Biochemist: The target is muconolactone Delta-isomerase from Actinomycetes, and the site is a largely helical patch. The binder is an antibody Fv.

Target sequence: MARFAVRMEVDLPADMDPDAKADLLAREKAWSQQWQRSGEWVSIWRCVGEYANLSIFEVRDNEQLHEILWGLPLFPYMTMQVTPLATHPSDIHA

Starting design: VH: EVQLVESGGGLVQPGGSLRLSCAASGFTSSYYDSTWVRQAPGKGLEWIGYISGVDGKTYYASWAKSRSTISRDTSKNTVYLQMGSLRAEDMAVYYCARDGSELVHLLYAWGQGTTVTVSS VL: AIRMTQSPSSFSASTGDRVTITCQASESSSIGLSWYQQKPGKAPKLLIYYIDNLLSGVPSRFSGSGSGTDFTLTISSLQPEDFATYYCAQLYIYPDYQLVFGGGTKVEIK

Predicted complex (target, then binder):
Amino acid sequence: MARFAVRMEVDLPADMDPDAKADLLAREKAWSQQWQRSGEWVSIWRCVGEYANLSIFEVRDNEQLHEILWGLPLFPYMTMQVTPLATHPSDIHA
Amino acid sequence: EVQLVESGGGLVQPGGSLRLSCAASGFTSSYYDSTWVRQAPGKGLEWIGYISGVDGKTYYASWAKSRSTISRDTSKNTVYLQMGSLRAEDMAVYYCARDGSELVHLLYAWGQGTTVTVSS
Amino acid sequence: AIRMTQSPSSFSASTGDRVTITCQASESSSIGLSWYQQKPGKAPKLLIYYIDNLLSGVPSRFSGSGSGTDFTLTISSLQPEDFATYYCAQLYIYPDYQLVFGGGTKVEIK
């Protein structure tokens, strides 16, 4: 398994129809929740004060992470930063 | 209730072209992914291509790339398939399909199909 | 090129039989495999998504299983309305969107 931290910043058009926006966000949520239920999307946190999240992934490989991110309905409106992670020797849970 | 209705089928001559429409109703937006699939008489399902509801990017089966164009009119919630250089093997029922709100990237909703016949 | 090998291509069965249909993908996908049912003259219908999730309204006698590249659709006790053609399909998103169908399995009355 490979572990990653991913910061996803979202920038939606200000003039989006409210019903269309709600529908798009519902599709985004469903995609994320599918991967959370299956365990690849370990956690998702609101970046305080920003329309952004910081998420932790545990995936098979780079290709699996990329397919999950690429499949996000909001992907065209996102800027992402991907940080590969390793076990830290100070971790008391390792 | 969501519905997809294909239209534009009929008799075409070899070397000609087709332009099919897929009109959607009952969807709250045009942000859904749309897919074209065909089925020749007595044969299986064959993927033609895809258009993203969000950014309009298109992808095609390798056999379809050189002679097919998928496009959309978001104001009409309608997706189109245009295909040229038609041959006998293009005779088929042509389906459109869309994903759903909770069924992202799946072929949840299907039209009933439109038939294209290629004269010999 | 990515291939889906679906087996068998057809077979005869009786009402009440346990039916098993298999699909093998040449490459794995993150999305997981879906199953479709098609009756003559009708559009396909989604039955199962993400390997083993039944679509709302699909009878519980249908089940999906599998992992990696090997997948199975099972009908625990075949009913008259289940005589149809079944297709598996796998979606690949990267590098390009690509949907690949199996060749289909026709379930016929014995």
């Amino acid at each position: 398994m490979a572990r990653f931290a991913v910061r996803m910043e979202v920038d939606l058009p200000a003039d989006m129809d409210p019903d269309a926006k709600a529908d798009l966000l519902a599709r985004e949520k469903a995609w994320s929740q599918q991967w959370q239920r299956s365990g690849e999307w370990v956690s998702i946190w609101r970046c305080v004060g920003e329309y952004a999240n910081l998420s932790i992934f545990e995936v098979r490989d780079n290709e699996q992470l990329h397919e999950i991110l690429w499949g996000l309905p909001l992907f065209p409106y996102m800027t992402m930063q991907v940080t590969p992670l390793a076990t830290h020797p100070s971790d008391i849970h390792a | 209730e969501v519905q997809l209705v294909e239209s534009g089928g009929g008799l075409v001559q070899p070397g000609g072209s087709l332009r099919l429409s897929c009109a959607a109703s009952g969807f709250t937006s045009s942000y859904y992914d749309s897919t074209w699939v065909r089925q020749a008489p007595g044969k299986g399902l064959e993927w033609i291509g895809y258009i993203s509801g969000v950014d309009g990017k298109t992808y095609y089966a390798s056999w379809a790339k050189s002679r097919s164009t998928i496009s959309r009119d978001t104001s009409k919630n309608t997706v189109y398939l245009q295909m040229g250089s038609l041959r006998a093997e293009d005779m088929a029922v042509y389906y459109c399909a869309r994903d759903g709100s909770e069924l992202v990237h799946l072929l949840y909703a299907w039209g009933q199909g439109t038939t294209v016949t290629v004269s010999s | 090129a990515i291939r889906m090998t679906q087996s068998p291509s057809s077979f005869s069965a009786s009402t009440g039989d346990r039916v098993t249909i298999t699909c093998q993908a040449s490459e794995s996908s993150s999305i997981g495999l879906s199953w479709y049912q098609q009756k003559p003259g009708k559009a396909p219908k989604l039955l199962i998504y993400y390997i083993d999730n039944l679509l709302s309204g699909v009878p519980s006698r249908f089940s999906g299983s599998g992992s990696g590249t090997d997948f199975t659709l099972t009908i625990s006790s075949l009913q008259p309305e289940d005589f149809a053609t079944y297709y598996c399909a796998q979606l690949y998103i990267y590098p390009d969107y690509q949907l690949v169908f199996g060749g289909g399995t026709k379930v016929e009355i014995k």

Structural biologist: Whether binding rises or falls is a computed prediction, as is every structure, and no measurement confirms either. Numbering runs sequentially along each chain. Each trial edits the baseline, the best design so far.

Biochemist: The first trial pairs heavy-chain Tyr32→Leu with light-chain Tyr94→Gly. Tyr32 hydrogen-bonds to target Asp23 and touches Arg27; Tyr94 rests on target His66 and Trp70. Is this an improvement?

Structural biologist: No, it's a large predicted step backward, with no reliable docking. Removing two aromatic rings probably costs too much contact surface.

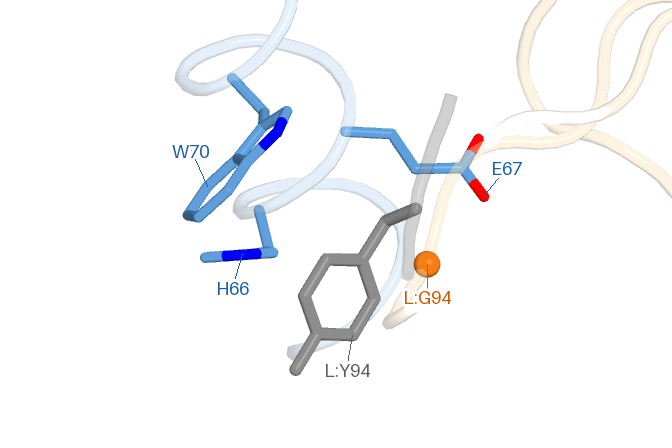
Light-chain Tyr94→Gly overlaid on the baseline pose, with the old side chain gray, the new residue orange, and target His66, Glu67 and Trp70 blue. These views use one predicted model apiece and draw its polar contacts as dashes; the discussion ignores those that don't recur across predictions.

Biochemist: Heavy-chain Asp99→Ser comes with light-chain Ser28→Thr. Asp99 forms a salt bridge with target Arg27; Ser28 has no consistent contact. What is the consequence?

Structural biologist: Greatly reduced predicted binding, and no dependable pose. Serine cannot balance arginine's charge, which may be why.

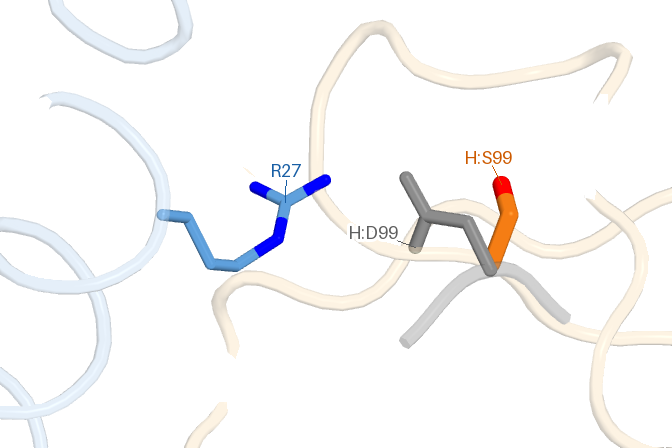
Heavy-chain Asp99→Ser overlaid on the baseline pose, beside target Arg27.

Biochemist: Take heavy-chain Tyr31→Val and Tyr32→Gly. Tyr31 touches target Met16, Ala20 and Leu24, with a backbone hydrogen bond to Arg27; Tyr32 engages target Asp23 and Arg27. Should binding be worse?

Structural biologist: No, it's predicted to be better, and both edits enter the baseline. Val31 lies against target Ala20, Asp23 and Arg27. Gly32 only grazes Arg27, and heavy-chain Asp33 loses its salt bridge there. Smaller residues may seat this loop better against the helix.

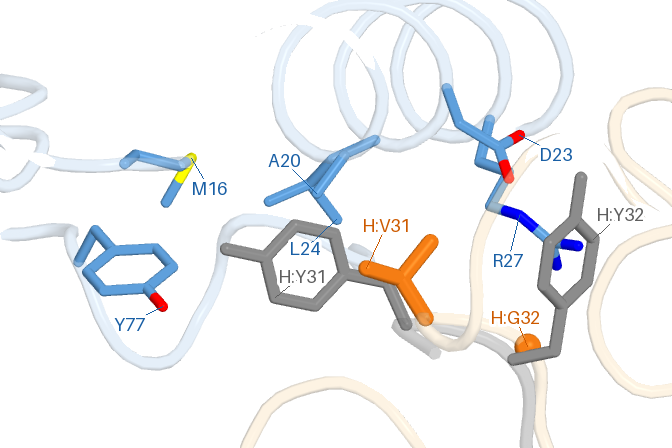
Heavy-chain Tyr31→Val and Tyr32→Gly with target Ala20, Asp23, Leu24 and Arg27.

Biochemist: Do heavy-chain Val54→Ile and His105→Glu qualify as an improvement? Val54 touches target Pro76 and Tyr77; His105 contacts target Trp31 and hydrogen-bonds to Gly71's backbone.

Structural biologist: They don't; predicted binding drops sharply, leaving the placement uncertain. Glutamate lacks histidine's ring and hydrogen-bond donor, a plausible cost, though isoleucine may contribute.

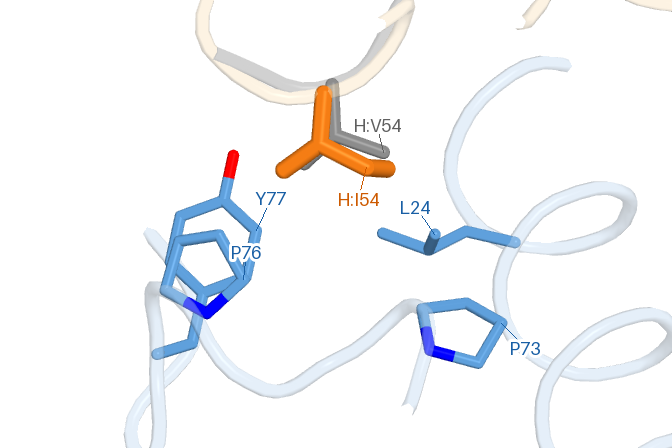
Heavy-chain Val54→Ile overlaid on the baseline pose, near target Pro76 and Tyr77.

Biochemist: How do heavy-chain Val31→Phe and Gly100→Asn compare with the baseline? Val31 contacts target Ala20, Asp23 and Arg27; Gly100 brushes that arginine.

Structural biologist: They fall short in predicted affinity. Phe31 touches target Ala20 and Leu24, and Asn100 makes a backbone hydrogen bond with target Arg27. However, heavy-chain Ser101 loses its bond to target Asp23, and light-chain Tyr50 leaves target Trp31. The added bulk may displace neighbouring contacts.

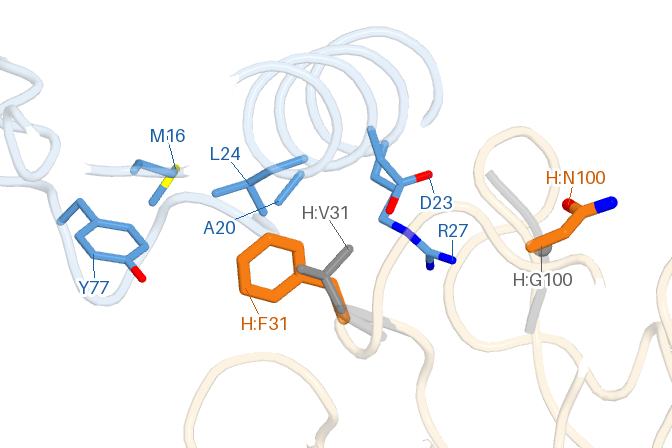
Heavy-chain Val31→Phe and Gly100→Asn with target Ala20, Asp23, Leu24 and Arg27.

Biochemist: Do heavy-chain Ser101→Asp and light-chain Ile93→Phe weaken binding? Ser101 hydrogen-bonds to target Asp23; Ile93 sits against target Trp31, Trp70 and Gly71.

Structural biologist: Yes, in the prediction. Asp101 merely skims target Arg27, while Phe93 contacts target Glu67, Trp70 and Gly71. Heavy-chain Ser29 and Val31 lose target Ala20, and Val31 also loses Asp23. Repulsion between the new aspartate and target Asp23 could explain this.

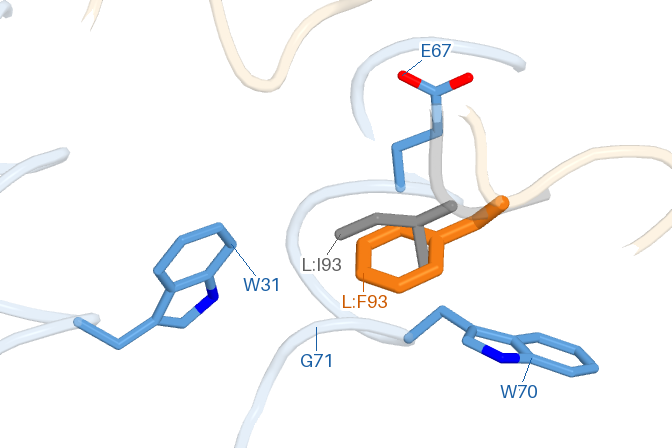
Light-chain Ile93→Phe with target Trp31, Glu67, Trp70 and Gly71.

Biochemist: Next come heavy-chain Asp99→Asn and Glu102→Met. Asp99 pairs with target Arg27; Glu102 hardly reaches target Ala30. Is that an improvement?

Structural biologist: No, it's a major computed setback, without a trustworthy pose. Asparagine keeps aspartate's shape but not its charge, suggesting the salt bridge matters, although methionine's effect isn't separable.

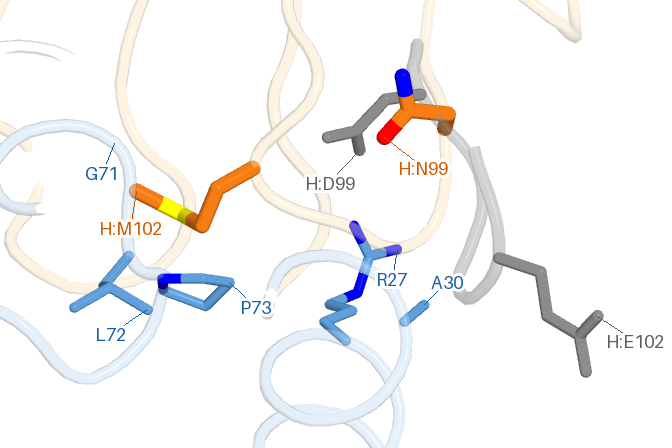
Heavy-chain Asp99→Asn and Glu102→Met overlaid on the baseline pose, near target Arg27 and Ala30.

Biochemist: What follows from heavy-chain Ser101→Trp with light-chain Ser29→Val? Ser101 bonds to target Asp23; Ser29 grazes target Glu67.

Structural biologist: Much weaker modelled binding. Trp101 leans on target Asp23 and Ala26 without the hydrogen bond, and Val29 gains a backbone bond with target Arg60. Heavy-chain Ser29 and Asp55 lose target Ala20 and Pro76, respectively. The indole may be too bulky here.

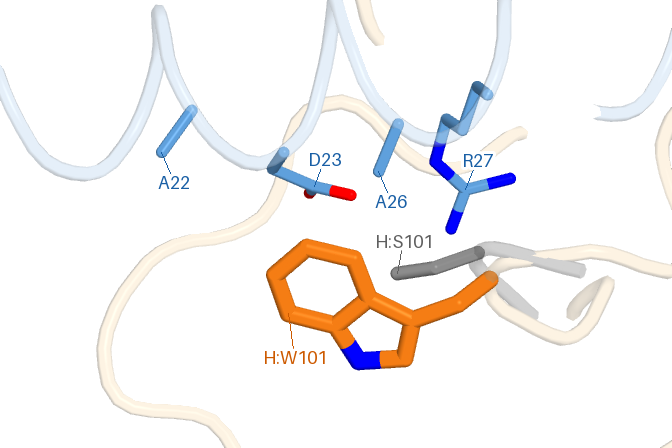
Heavy-chain Ser101→Trp with target Asp23, Ala26 and Arg27.

Biochemist: Should heavy-chain Val104→Pro with light-chain Ser30→Gly bind worse? Val104 touches target Arg27 and Trp31. Ser30 contacts target Gln64 and makes side-chain and backbone hydrogen bonds with Glu67.

Structural biologist: Yes, far worse by prediction, with no credible docking. Proline could distort its loop, or glycine could sacrifice a useful hydroxyl; this pair cannot say which.

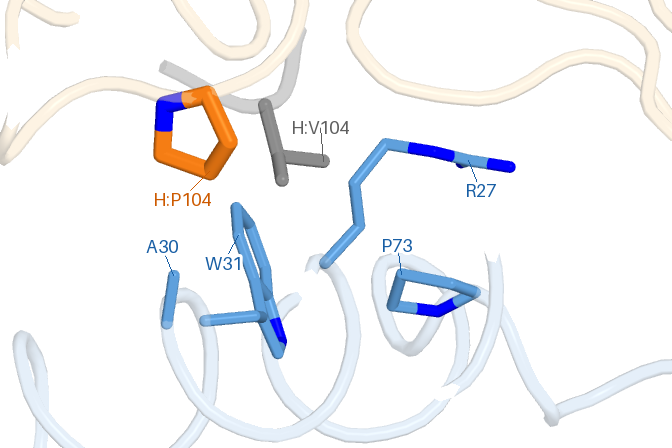
Heavy-chain Val104→Pro with target Arg27, Ala30, Trp31 and Pro73.

Biochemist: Do heavy-chain Val54→Asn and Asp99→Gln earn a place? Val54 rests on target Pro76 and Tyr77; Asp99 bridges to target Arg27.

Structural biologist: They don't; computed binding falls steeply, and the pose is unresolved. Another neutral replacement for Asp99 points toward charge, though polar asparagine may also suit those target rings poorly.

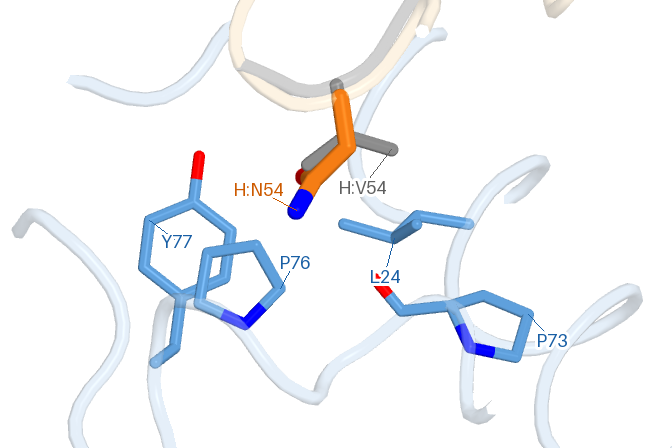
Heavy-chain Val54→Asn overlaid on the baseline pose, near target Pro76 and Tyr77.

Biochemist: How does heavy-chain Val104→Pro compare when paired with light-chain Tyr92→Arg? Val104 contacts target Arg27 and Trp31; Tyr92 has no stable target partner.

Structural biologist: It's predicted to outperform the baseline, so both edits carry forward. Pro104 touches target Arg27, Ala30, Trp31 and Pro73, while Arg92 just reaches target Glu67. Heavy-chain Val54 and Asp55 lose their packing against target Pro76. Proline's fit or arginine's charge may help. With proline tolerated here, light-chain Ser30→Gly looks the likelier cause of the earlier loss.

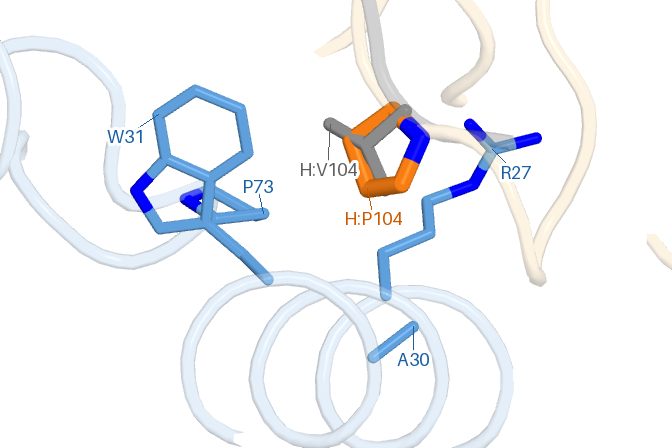
Heavy-chain Val104→Pro beside target Arg27, Ala30, Trp31 and Pro73.

Biochemist: Do heavy-chain Gly100→Thr and light-chain Ile93→Phe weaken binding? Gly100 now has a backbone hydrogen bond with target Arg27; Ile93 touches target Trp70.

Structural biologist: No, they strengthen predicted binding and join the baseline. Thr100 keeps that bond. Phe93 spans target Trp31, Trp70 and Gly71, and both it and light-chain Tyr94 gain backbone bonds with target Glu67. A phenyl ring plausibly suits this aromatic patch, but it also appears in a losing pair, so its partner edit or surroundings seem to matter.

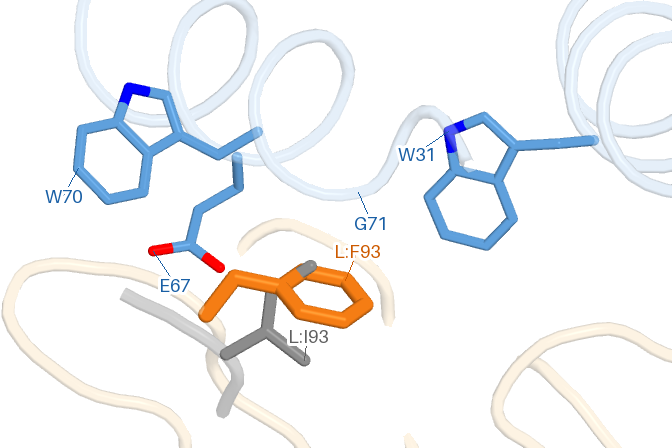
Light-chain Ile93→Phe beside target Trp31, Glu67, Trp70 and Gly71.

Biochemist: Are heavy-chain Gly32→Trp and Ser101→Gln an improvement? Gly32 brushes target Arg27; Ser101 hydrogen-bonds to target Asp23.

Structural biologist: No, a big step backward is predicted. Trp32 scarcely meets target Arg27, while Gln101 keeps the bond and contacts target Asp23, Ala26 and Arg27. Heavy-chain Thr28, Ser29 and Val31 each lose a contact with that helix, which suggests crowding.

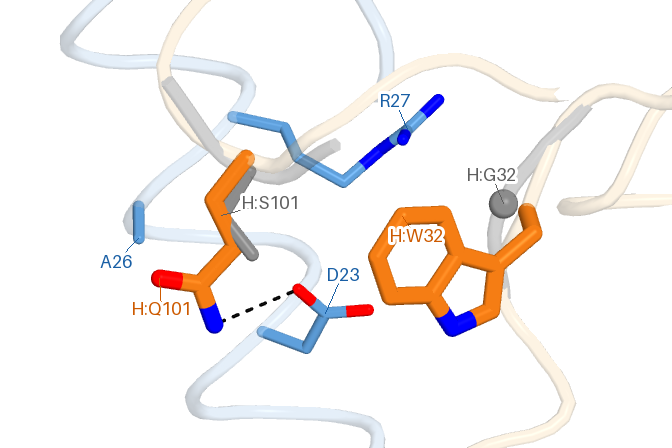
Heavy-chain Gly32→Trp and Ser101→Gln with target Asp23, Ala26 and Arg27.

Biochemist: What is the effect of heavy-chain Ser101→Gly with light-chain Arg92→Tyr? Ser101 bonds to target Asp23; Arg92 lightly touches target Glu67.

Structural biologist: Sharply reduced predicted binding. Gly101 only skims target Asp23, Ala26, Arg27 and Ala30, and Tyr92 stays marginal at target Glu67. Losing the hydroxyl's bond, arginine's attraction to glutamate, or both could be responsible.

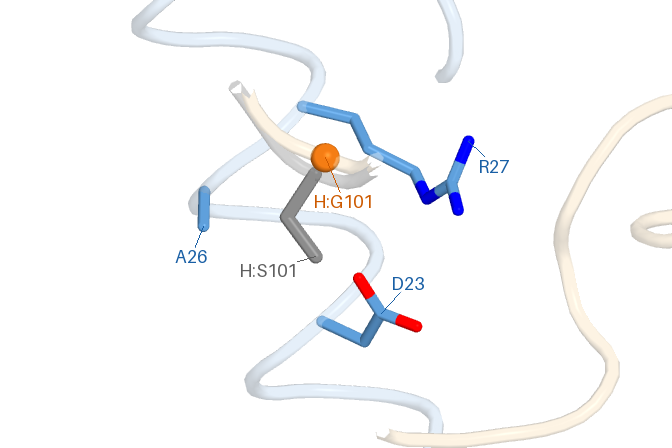
Heavy-chain Ser101→Gly with target Asp23, Ala26 and Arg27.

Biochemist: Should heavy-chain Val31→Tyr with light-chain Ser29→Val bind worse? Val31 contacts target Ala20, Asp23 and Arg27; Ser29 now has a backbone bond with target Arg60.

Structural biologist: No, expected binding is about the same, and the baseline stays. Tyr31 hydrogen-bonds to target Asp17 and touches Asp19, Ala20 and Asp23; Val29 keeps the backbone bond. The gains may offset contacts lost by heavy-chain Thr28, Ser29 and Val54.

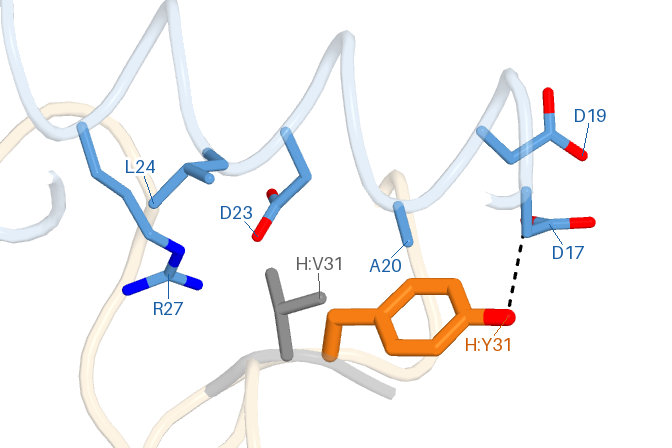
Heavy-chain Val31→Tyr with target Asp17, Asp19, Ala20 and Asp23.

Biochemist: Do heavy-chain Asp55→Tyr and light-chain Tyr94→His qualify for keeping? Asp55 grazes target Pro76; Tyr94 lies against target His66 and Trp70, with a backbone bond to Glu67.

Structural biologist: They don't; modelled binding plunges, and no convincing pose emerges. Histidine's smaller, more polar ring may replace tyrosine poorly, though the added heavy-chain bulk could also hurt.

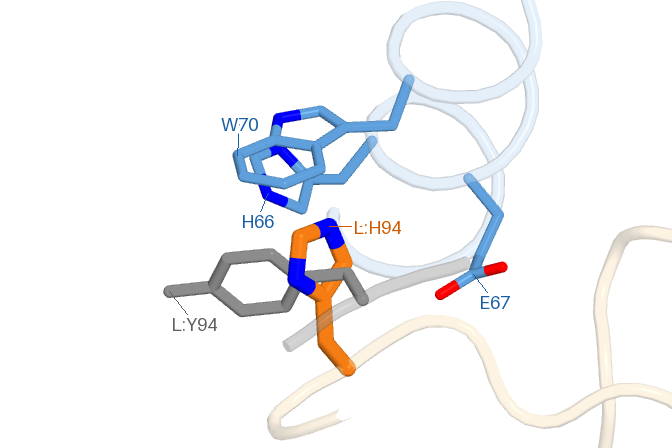
Light-chain Tyr94→His overlaid on the baseline pose, near target His66, Glu67 and Trp70.

Biochemist: How do heavy-chain Thr28→Ile and Gly32→Asp compare? Thr28 rests against target Asp23; Gly32 just reaches target Arg27.

Structural biologist: They fall far short in predicted affinity, even though heavy-chain Asp32 and Asp33 both gain salt bridges to target Arg27. Ile28 makes no lasting contact, heavy-chain Ser29 loses its backbone bond with target Asp23, and heavy-chain Val31 leaves Arg27. Extra charge pairs apparently cannot repay a disturbed loop fit.

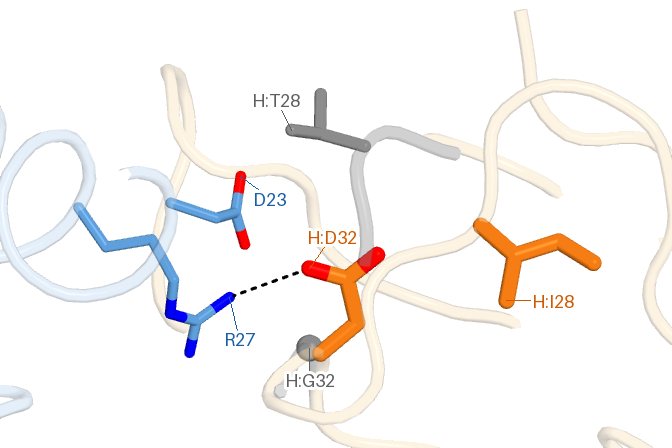
Heavy-chain Thr28→Ile and Gly32→Asp with target Asp23 and Arg27.

Biochemist: Do heavy-chain Pro104→Tyr and light-chain Ser30→Gly weaken binding? Pro104 touches target Ala30 and Trp31; Ser30 contacts target Gln64 and Glu67, with a backbone bond to Gln64.

Structural biologist: Yes, greatly, according to the prediction. Tyr104 meets target Arg27, Trp31 and Pro73, while Gly30 keeps only the backbone bond. Heavy-chain Thr28 loses its packing and Ser29 its hydrogen bonds at target Asp23. Tyrosine may shift the heavy chain while glycine thins the light-chain contact.

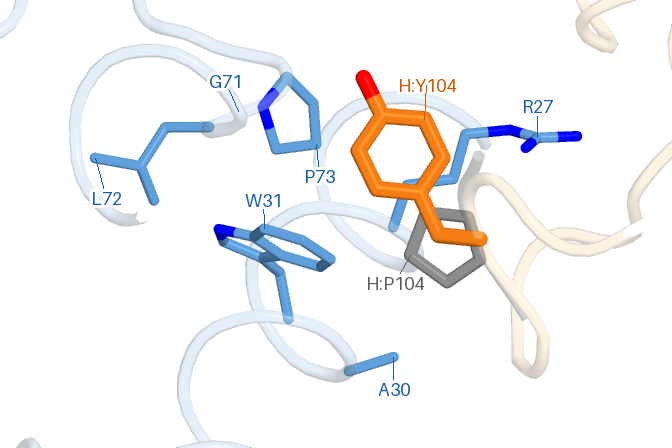
Heavy-chain Pro104→Tyr with target Arg27, Ala30, Trp31 and Pro73.

Biochemist: Which design is best overall?

Structural biologist: The one carrying heavy-chain Tyr31→Val, Tyr32→Gly, Gly100→Thr and Val104→Pro, plus light-chain Tyr92→Arg and Ile93→Phe. It's predicted to bind far better than the start, with a confidently modelled interface.

Final design: VH: EVQLVESGGGLVQPGGSLRLSCAASGFTSSVGDSTWVRQAPGKGLEWIGYISGVDGKTYYASWAKSRSTISRDTSKNTVYLQMGSLRAEDMAVYYCARDTSELPHLLYAWGQGTTVTVSS VL: AIRMTQSPSSFSASTGDRVTITCQASESSSIGLSWYQQKPGKAPKLLIYYIDNLLSGVPSRFSGSGSGTDFTLTISSLQPEDFATYYCAQLRFYPDYQLVFGGGTKVEIK

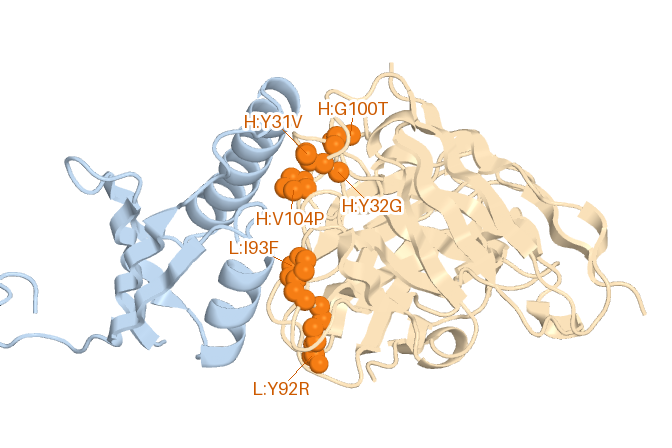
The whole final complex, with the target pale blue, the binder pale orange, and side chains that differ from the start as orange spheres.

Biochemist: What does this target want from a binder?

Structural biologist: Edits come in pairs, so individual preferences are inferences. At target Asp23 and Arg27, the predictions favor a negative charge at heavy-chain 99 and a small hydroxyl at heavy-chain 101. Heavy-chain Thr28, Ser29 and Thr100 support those contacts, alongside compact Val31 and Gly32, although position 31 can accommodate tyrosine.

Around target Trp31, Trp70 and Gly71, they favor rings: heavy-chain Pro104 and His105, and light-chain Phe93 and Tyr94. Near target Glu67 they favor light-chain Ser30 and perhaps positive Arg92, and at target Tyr77, nonpolar heavy-chain Val54.

They disfavor neutralizing heavy-chain Asp99, replacing heavy-chain Ser101, enlarging heavy-chain Gly32, and shrinking light-chain Ser30 or Tyr94. A new contact, even a salt bridge, is worth judging by what the rest of the interface loses.